# Reshaping a nanobody against a HEAT repeat protein

Let's start with the surface the nanobody covered. It was a largely helical face of a HEAT repeat domain-containing protein from Xanthomonadales, with hydrophobic side chains set among charged ones and loops along the edge.

The target: MRIAPFLLLLAAGAAWAQQPPADPDEAKRVVLRYTRALEVDPLAETAPRARRMLIEWLEGTQDYTVVVCDILGPIPAEKPPHSAELLVQQMFGNVAYQIEHPGEKNRDRLQVAGVESMLKSYSAILAEDDKARIPYLDGLLAEKKQGRLAQHMAPIIAKGCAGKK

The starting nanobody: QVQLVESGGGLVQAGGSLRLSCAASGITGVLISMGWYRQAPGKERELVAGIDTITDETYYADSVKGRFTISRDNAKNTVYLQMNSLKPEDTAVYYCAARVLDGRSTFYWGQGTQVTVSS

This is the structural model for those sequences.
């Protein structure tokens, strides 16, 4: 089957110049470091390269799975500013949580961890560009500030992850 | 169900132009790249052009650089291939492809659209 080699070539830009470490434990540390860096400075000049490296690591890992659920309301369809970066940030936050909590399998906890990482990047984006406001995420930020994000997300996750495994 | 629908193929004289479009629908994971492949009779399918949908970085095969331009409409999960200065060697079935990440990376193909360049 010749299709598989072509998958690797579509994403092969400059990202291959800085490959993840071969040591799995060192790769996990690098994944955590880049995930947190993107929460702090999601619009840095280095951010596109960090995202590409994280995506390539996620595609290649056999130790972790990130389920993408329909929990972000209108964002995937409306594609507000920075939506692509925010969509992948939830995946990075999810897998970062799994790395930090070995054996954690609770769907809701993993999905909320992803949303929390995304909201940190969203807040950092707003600090640099208040015109990038996304009402759905403002609502989630308000719930987080009141300590109710997990409670708020629970019915959304139950519906949005239905049939996914 | 992810579906990729190509349009814009056809018959054109050498030196002419065509514009291909590909609309993606039914994506439930995260779209990370889209692109165009082509396959001529008796040849392997080859990458023509691609775009990273997170960073907007583009890629071109050497045989099409300077003649073909890939672009996308960010709002619509739609990718375009502007093909100028077409040559008989560009005759092939052109396939849209998309890479979607949901747990694992999955590569989706369109049905293909025929491009024929007559001399």
């Amino acid at each position: 089957m010749r299709i598989a080699p072509f998958l690797l070539l579509l994403a092969a830009g400059a990202a291959w110049a800085q490959q993840p470490p071969a040591d799995p434990d060192e790769a996990k540390r690098v994944v955590l470091r880049y995930t947190r860096a993107l929460e702090v400075d999601p619009l840095a000049e280095t951010a596109p390269r960090a995202r590409r490296m994280l995506i390539e690591w996620l595609e290649g890992t056999q130790d972790y799975t990130v389920v993408v659920c329909d929990i972000l309301g209108p964002i995937p369809a409306e594609k507000p500013p920075h939506s692509a970066e925010l969509l992948v940030q939830q995946m990075f936050g999810n897998v970062a949580y799994q790395i930090e909590h070995p054996g954690e399998k609770n769907r809701d906890r993993l999905q909320v961890a992803g949303v929390e990482s995304m909201l940190k990047s969203y807040s950092a984006i707003l600090a640099e560009d208040d015109k990038a406001r996304i009402p759905y995420l403002d609502g989630l930020l308000a719930e987080k500030k009141q300590g109710r994000l997990a409670q708020h997300m629970a019915p959304i996750i139950a519906k949005g992850c239905a049939g996914k495994k | 169900q992810v579906q990729l629908v190509e349009s814009g193929g056809g018959l054109v004289q050498a030196g002419g132009s065509l514009r291909l479009s590909c609309a993606a629908s039914g994506i439930t994971g995260v779209l990370i790249s889209m692109g165009w492949y082509r396959q001529a009779p008796g040849k392997e399918r080859e990458l023509v052009a691609g775009i990273d949908t997170i960073t907007d970085e583009t890629y071109y095969a050497d045989s099409v650089k300077g003649r073909f331009t890939i672009s996308r409409d960010n709002a619509k999960n739609t990718v375009y291939l502007q093909m100028n200065s077409l040559k008989p060697e560009d005759t092939a079935v052109y396939y849209c492809a998309a890479r979607v990440l949901d747990g694992r990376s999955t590569f989706y193909w369109g049905q293909g659209t025929q491009v024929t360049v007559s001399s």

Every structure here, and every rise or fall in binding, came from computation and was never checked by measurement. Numbering runs sequentially along each chain, without an antibody numbering scheme. In each trial, a script made swaps in the best binder so far, which I'll call the incumbent.

## Trial 1: L101→W/T106→Y/F107→L

We began in CDR3. L101 rested against the target's L58 and M91, F107 lay on its L10, and T106 had no lasting partner. My prediction was that these swaps greatly strengthened binding, and the variant became the incumbent.

W101 kept leucine's partners, added the target's E59 and V66, and hydrogen-bonded to the V66 backbone. Y106 and L107 made no consistent contact. The pose shifted, costing the binder's D52 its salt bridge to the target's R52. Tryptophan's broad ring and hydrogen-bond donor offered a plausible explanation, though the swaps were not separated.

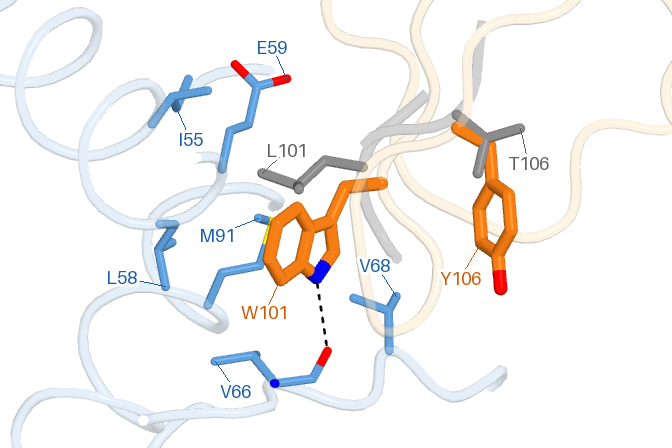
L101→W and T106→Y with target I55, L58, E59, V66, V68 and M91; old side chains are gray, new ones orange and target residues blue. These views use one predicted model apiece and draw its polar contacts as dashes; a bond that most other predictions lack is treated as absent in the text.

## Trial 2: G29→D/G35→P/G50→E

In CDR1, G29 grazed the target's V68, while G35 and CDR2's G50 stayed clear of the target. When these swaps entered the incumbent, predicted binding declined sharply.

The nanobody docked differently, with D29 just reaching the target's R52. Replacing small, flexible glycines may have strained the binder, but the contacts identified no culprit.

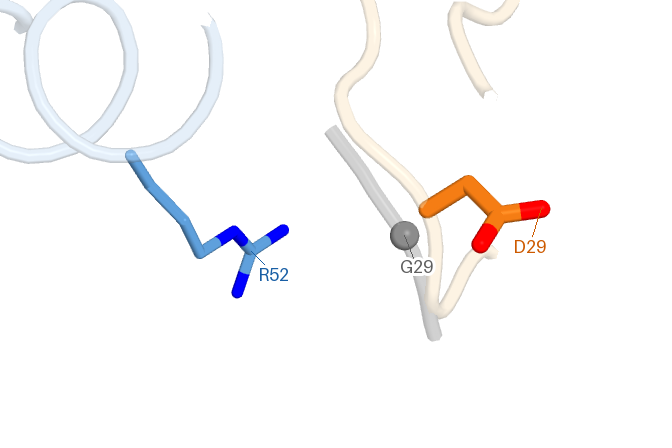
G29→D with target R52, the old binder overlaid on the new pose.

## Trial 3: M34→W/W101→V

CDR1's M34 had no regular partner, whereas W101 spanned the target's L58, E59, V66 and M91. The variant's predicted affinity was far lower than the incumbent's.

It could not be placed reliably on the target. Valine lacks tryptophan's reach and side-chain donor, a likely cost, although W34 could also have crowded the nanobody's interior.

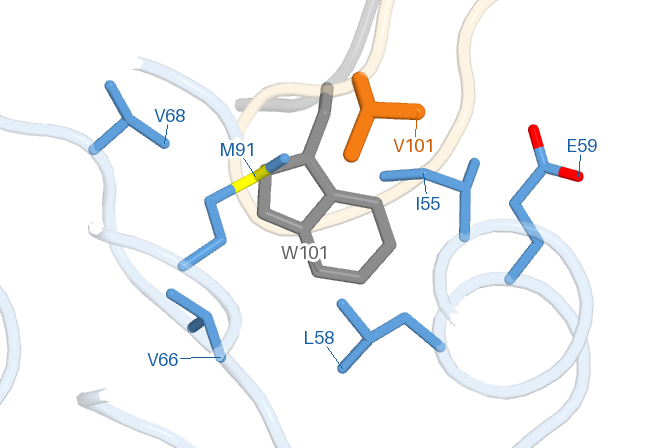
W101→V with target I55, L58, E59, V66, V68 and M91.

## Trial 4: I51→Y

I51, in CDR2, did not engage the target. For predicted binding, this swap was inconsequential, and the incumbent stayed.

Y51 also found no partner. The binder's I54 gained contact with the target's R51 and I55, without an evident benefit.

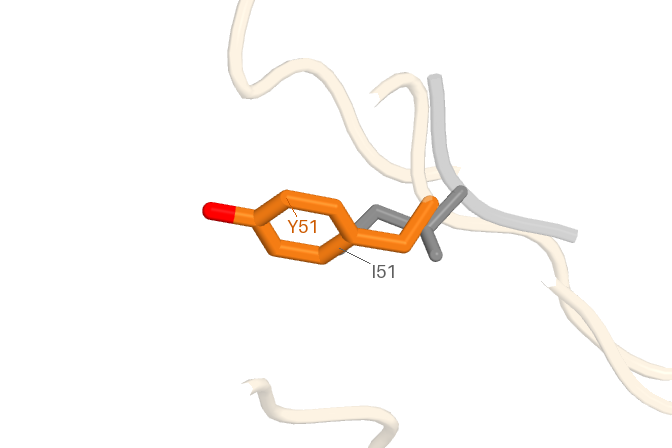
I51→Y, with no target residue near enough to draw.

## Trial 5: I32→Y/S33→H/G35→D

Back in CDR1, I32 leaned on the target's I55, S33 brushed its L7, and G35 was unengaged. My prediction was that this combination weakened binding.

Y32 kept I55 and hydrogen-bonded to the target's E59, while H33 and D35 found no partner. The pose shifted, and both W101 and S105 of the binder lost contact with E59. The new bond may have come at the expense of better ones.

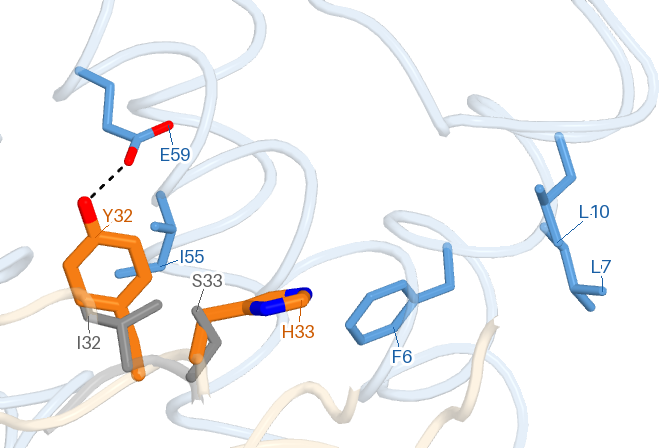
I32→Y and S33→H with target F6, L7, L10, I55 and E59.

## Trial 6: R99→K/W101→A

CDR3's R99 touched the target's F6 and formed a salt bridge with its E59, while W101 covered the patch around L58 and M91. With both swaps in the incumbent, predicted binding fell steeply.

No trustworthy pose emerged. Lysine preserved the charge, but alanine removed the whole ring, so I suspected position 101 without being able to clear position 99.

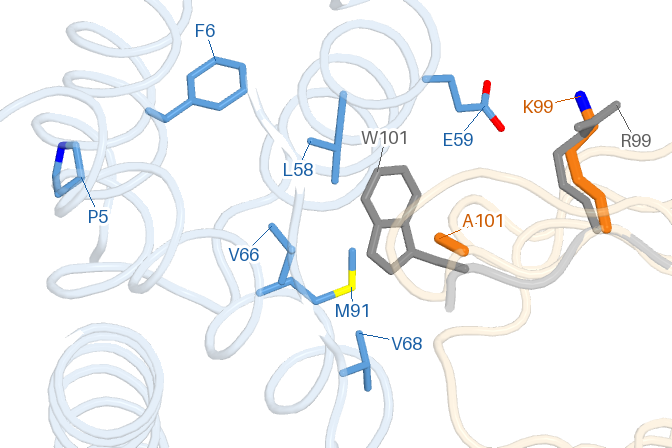
W101→A and R99→K with target P5, F6, L58, E59, V66, V68 and M91.

## Trial 7: T55→R

T55, in CDR2, sat against the target's P48. Relative to the incumbent, this variant's computed affinity was much lower.

R55 still touched P48, so the contacts did not explain the drop. Perhaps a long, positive side chain was unwelcome near the target's R51 and R52.

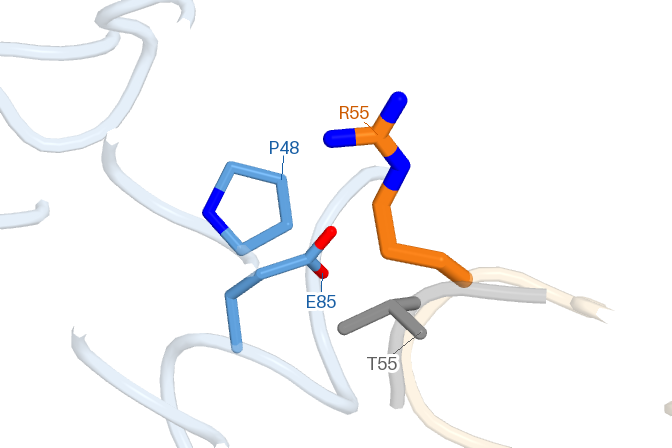
T55→R with target P48 and E85.

## Trial 8: G50→I/D52→Y/E57→Q

Within CDR2, G50 was unengaged, D52 lightly touched the target's R52, and E57 formed a salt bridge with that arginine. For predicted binding, these swaps were very harmful.

The model settled on no dependable arrangement. Losing both acids facing R52 was a reasonable suspect, as was the added bulk at positions 50 and 52.

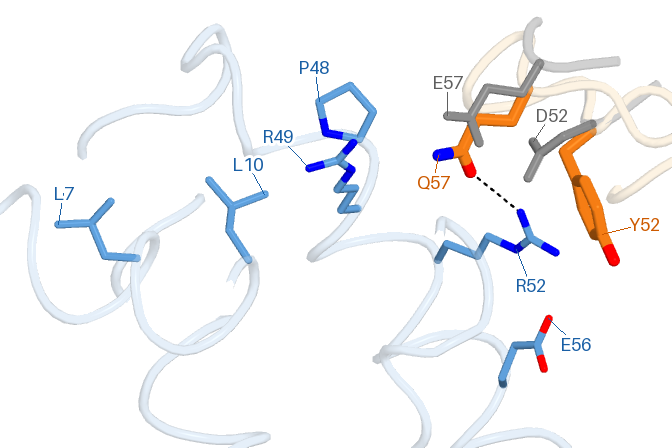
D52→Y and E57→Q with target L7, L10, P48, R49, R52 and E56.

## Trial 9: G35→I/D102→I

CDR1's G35 had no partner, and CDR3's D102 formed a salt bridge with the target's K164. My prediction was that these swaps left binding about unchanged, so neither was kept.

In a shifted pose, I102 made a backbone hydrogen bond with the target's V68, which W101 now touched too. I35 stayed unengaged. These gains may have offset the lost contacts with K164.

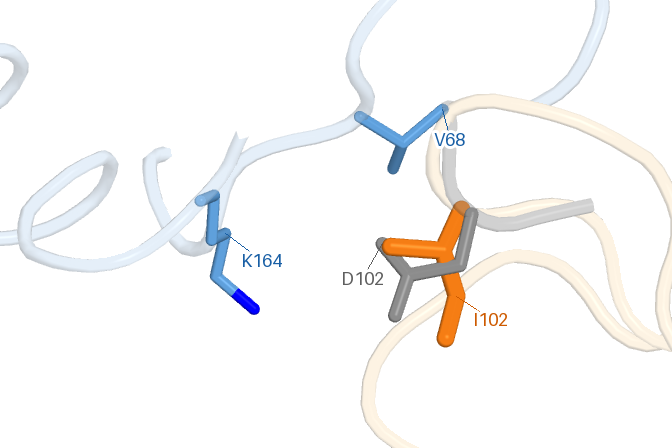
D102→I with target V68 and K164.

## Trial 10: G103→N

CDR3's G103 shared a backbone hydrogen bond with the target's V66. When asparagine was introduced, predicted binding improved, and this variant became the incumbent.

N103 only skimmed the target's T65, V66, V67 and K165. Elsewhere, the binder's D52 regained its salt bridge with R52, and D102 bonded backbone to backbone with the target's V68. The benefit was probably indirect, through a better-seated loop.

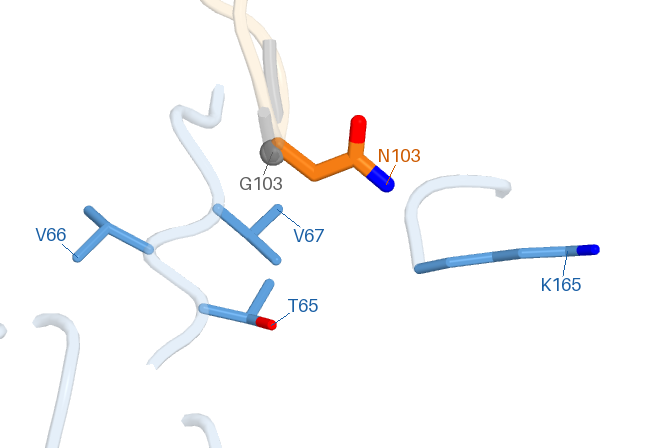
G103→N with target T65, V66, V67 and K165.

## Trial 11: Y59→F/R99→I

CDR2's Y59 lay against the target's A12, while CDR3's R99 touched its F6 and L7 and paired with its E59. Predicted affinity for this variant was far below the incumbent's.

Its placement was uncertain. Phenylalanine removed just a hydroxyl, whereas isoleucine removed the positive charge facing E59, making the latter the likelier cause.

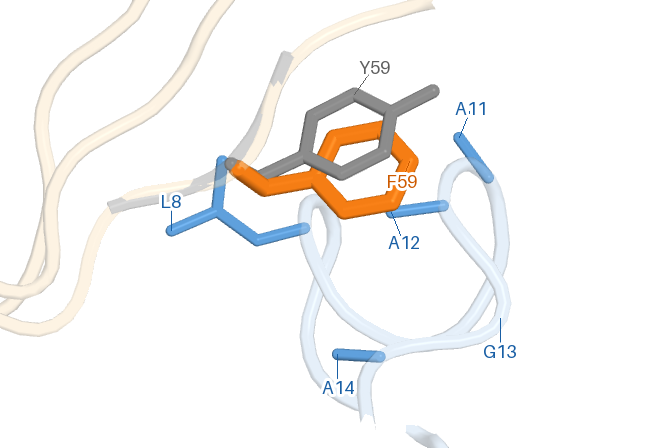
Y59→F with target L8, A11, A12, G13 and A14, the variant overlaid on the earlier pose.

## Trial 12: T28→V/D102→S/S105→T

CDR1's T28 grazed the target's V68 and K164. In CDR3, D102 bonded to both, and S105 hydrogen-bonded to the target's E59. For modelled binding, the swaps made little difference, and the incumbent remained.

The pose shifted, and the salt bridges from binder positions 52 and 102 disappeared. S102 kept the backbone bond to V68, and T105 still bonded to E59, presumably because threonine retains a hydroxyl.

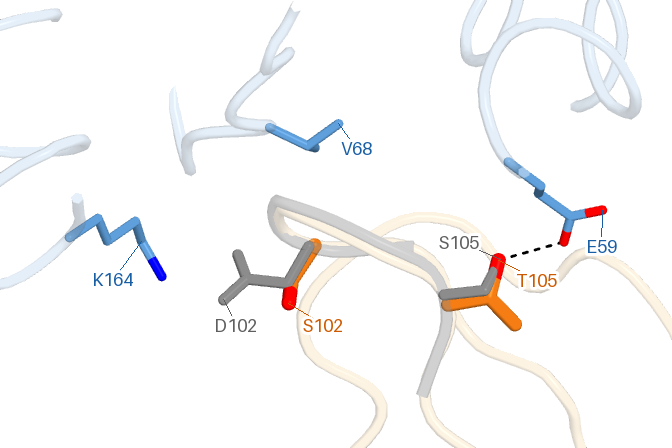
D102→S and S105→T with target E59, V68 and K164.

## Trial 13: R99→A/S105→Q

Both CDR3 residues held the target's E59, R99 by charge and S105 by a hydrogen bond. My prediction was that these swaps severely weakened binding.

No convincing complex formed in the model. Removing the charge while lengthening the polar neighbour probably left E59 poorly partnered, though the two effects could not be separated.

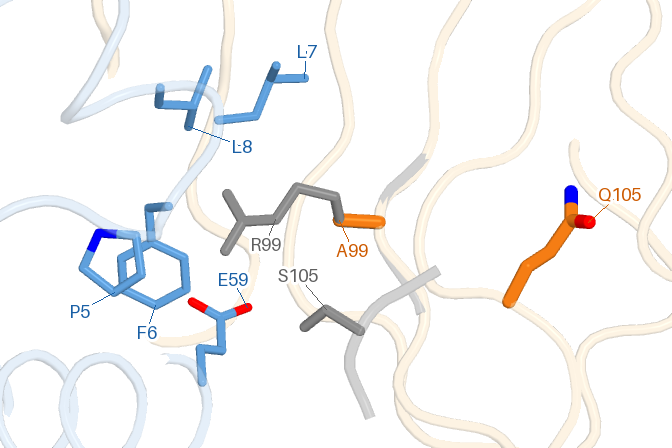
R99→A and S105→Q with target P5, F6, L7, L8 and E59, the variant overlaid on the earlier pose.

## Trial 14: I32→V/Y59→W

CDR1's I32 rested on the target's I55, and CDR2's Y59 on its A12. Once these swaps entered the incumbent, predicted binding dropped heavily.

The pose moved, leaving V32 in faint contact with the target's I55 and E59, and W59 just reaching its L9. Valine may have been too short, tryptophan too bulky, or both.

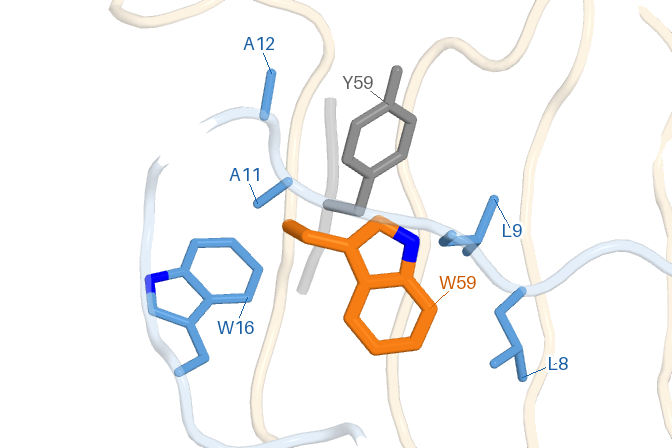
Y59→W with target L8, L9, A11, A12 and W16.

## Trial 15: S33→R/D102→H

CDR1's S33 had no lasting contact. CDR3's D102 had its backbone bond to the target's V68 and its salt bridge to K164. The variant's predicted affinity was higher, making it the incumbent.

R33 formed a salt bridge with the target's E59, while R99 gave up its own. H102 kept only the backbone bond. R33 may have been the better-placed partner for E59, but neither swap was tested alone.

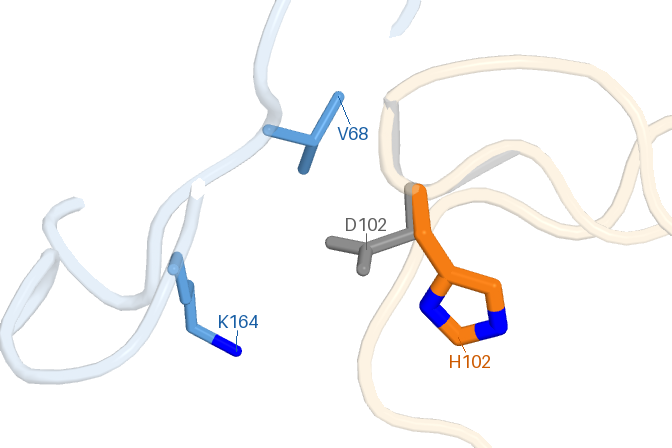
D102→H with target V68 and K164.

## Trial 16: V30→E

CDR1's V30 nestled among the target's V68, L87 and M91. For predicted binding, this swap was highly damaging.

The nanobody adopted another pose, with E30 forming a salt bridge to the target's R49 and touching its M53. Burying a charge in the original hydrophobic site was probably too costly.

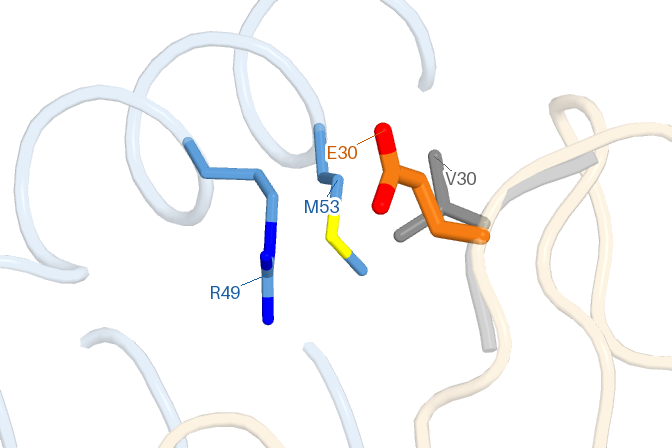
V30→E with target R49 and M53, the old binder overlaid on the new pose.

## Trial 17: Y59→L

CDR2's Y59 by now only brushed the target's A12. My prediction was that leucine left binding essentially unchanged, and the incumbent stood.

L59 met the target's W16, and the binder's Y37 and N103 gained contact with the target's L10 and K165, respectively. Apparently this position did not require an aromatic ring.

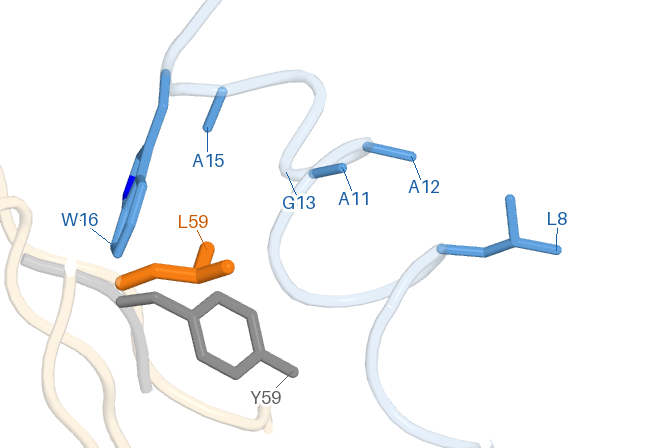
Y59→L with target L8, A11, A12, G13, A15 and W16.

## What this target wanted

The best design came from trial 15 and carried S33→R/L101→W/D102→H/G103→N/T106→Y/F107→L. Its interface was modelled with confidence, and its predicted binding was far better than the starting nanobody's.

The final sequence: QVQLVESGGGLVQAGGSLRLSCAASGITGVLIRMGWYRQAPGKERELVAGIDTITDETYYADSVKGRFTISRDNAKNTVYLQMNSLKPEDTAVYYCAARVWHNRSYLYWGQGTQVTVSS

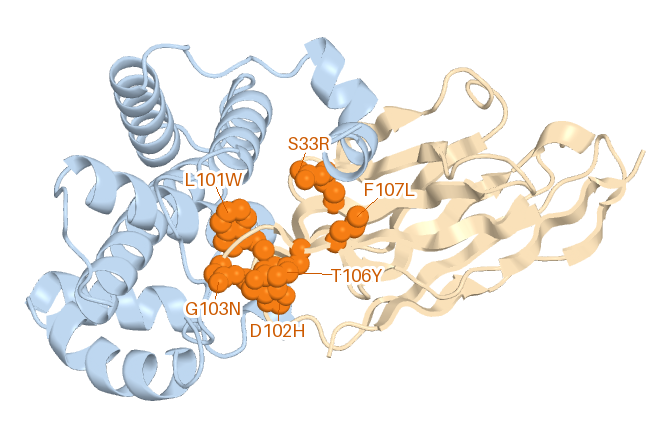
The whole final complex, with the target pale blue, the binder pale orange and side chains changed from the start as orange spheres.

The predictions favored a hydrophobic centre: binder V30 against the target's V68, L87 and M91, I32 against its I55, and W101 across its L58, V66 and M91, with a hydrogen bond to the V66 backbone.

Around that centre, they favored matched polar partners. The target's E59 took an arginine, finally binder R33, and a small hydroxyl side chain at 105. The target's R52 took the binder's acidic D52 and E57. Asparagine was preferred to glycine at binder position 103, while 102 accepted varied side chains, probably because its bond to V68 used the backbone.

The clearest things to avoid were glutamate at binder position 30 and arginine at 55. Variants that shrank W101, replaced R99 or removed the CDR2 acids also had much weaker predicted binding, although each carried other swaps that could have shared the blame.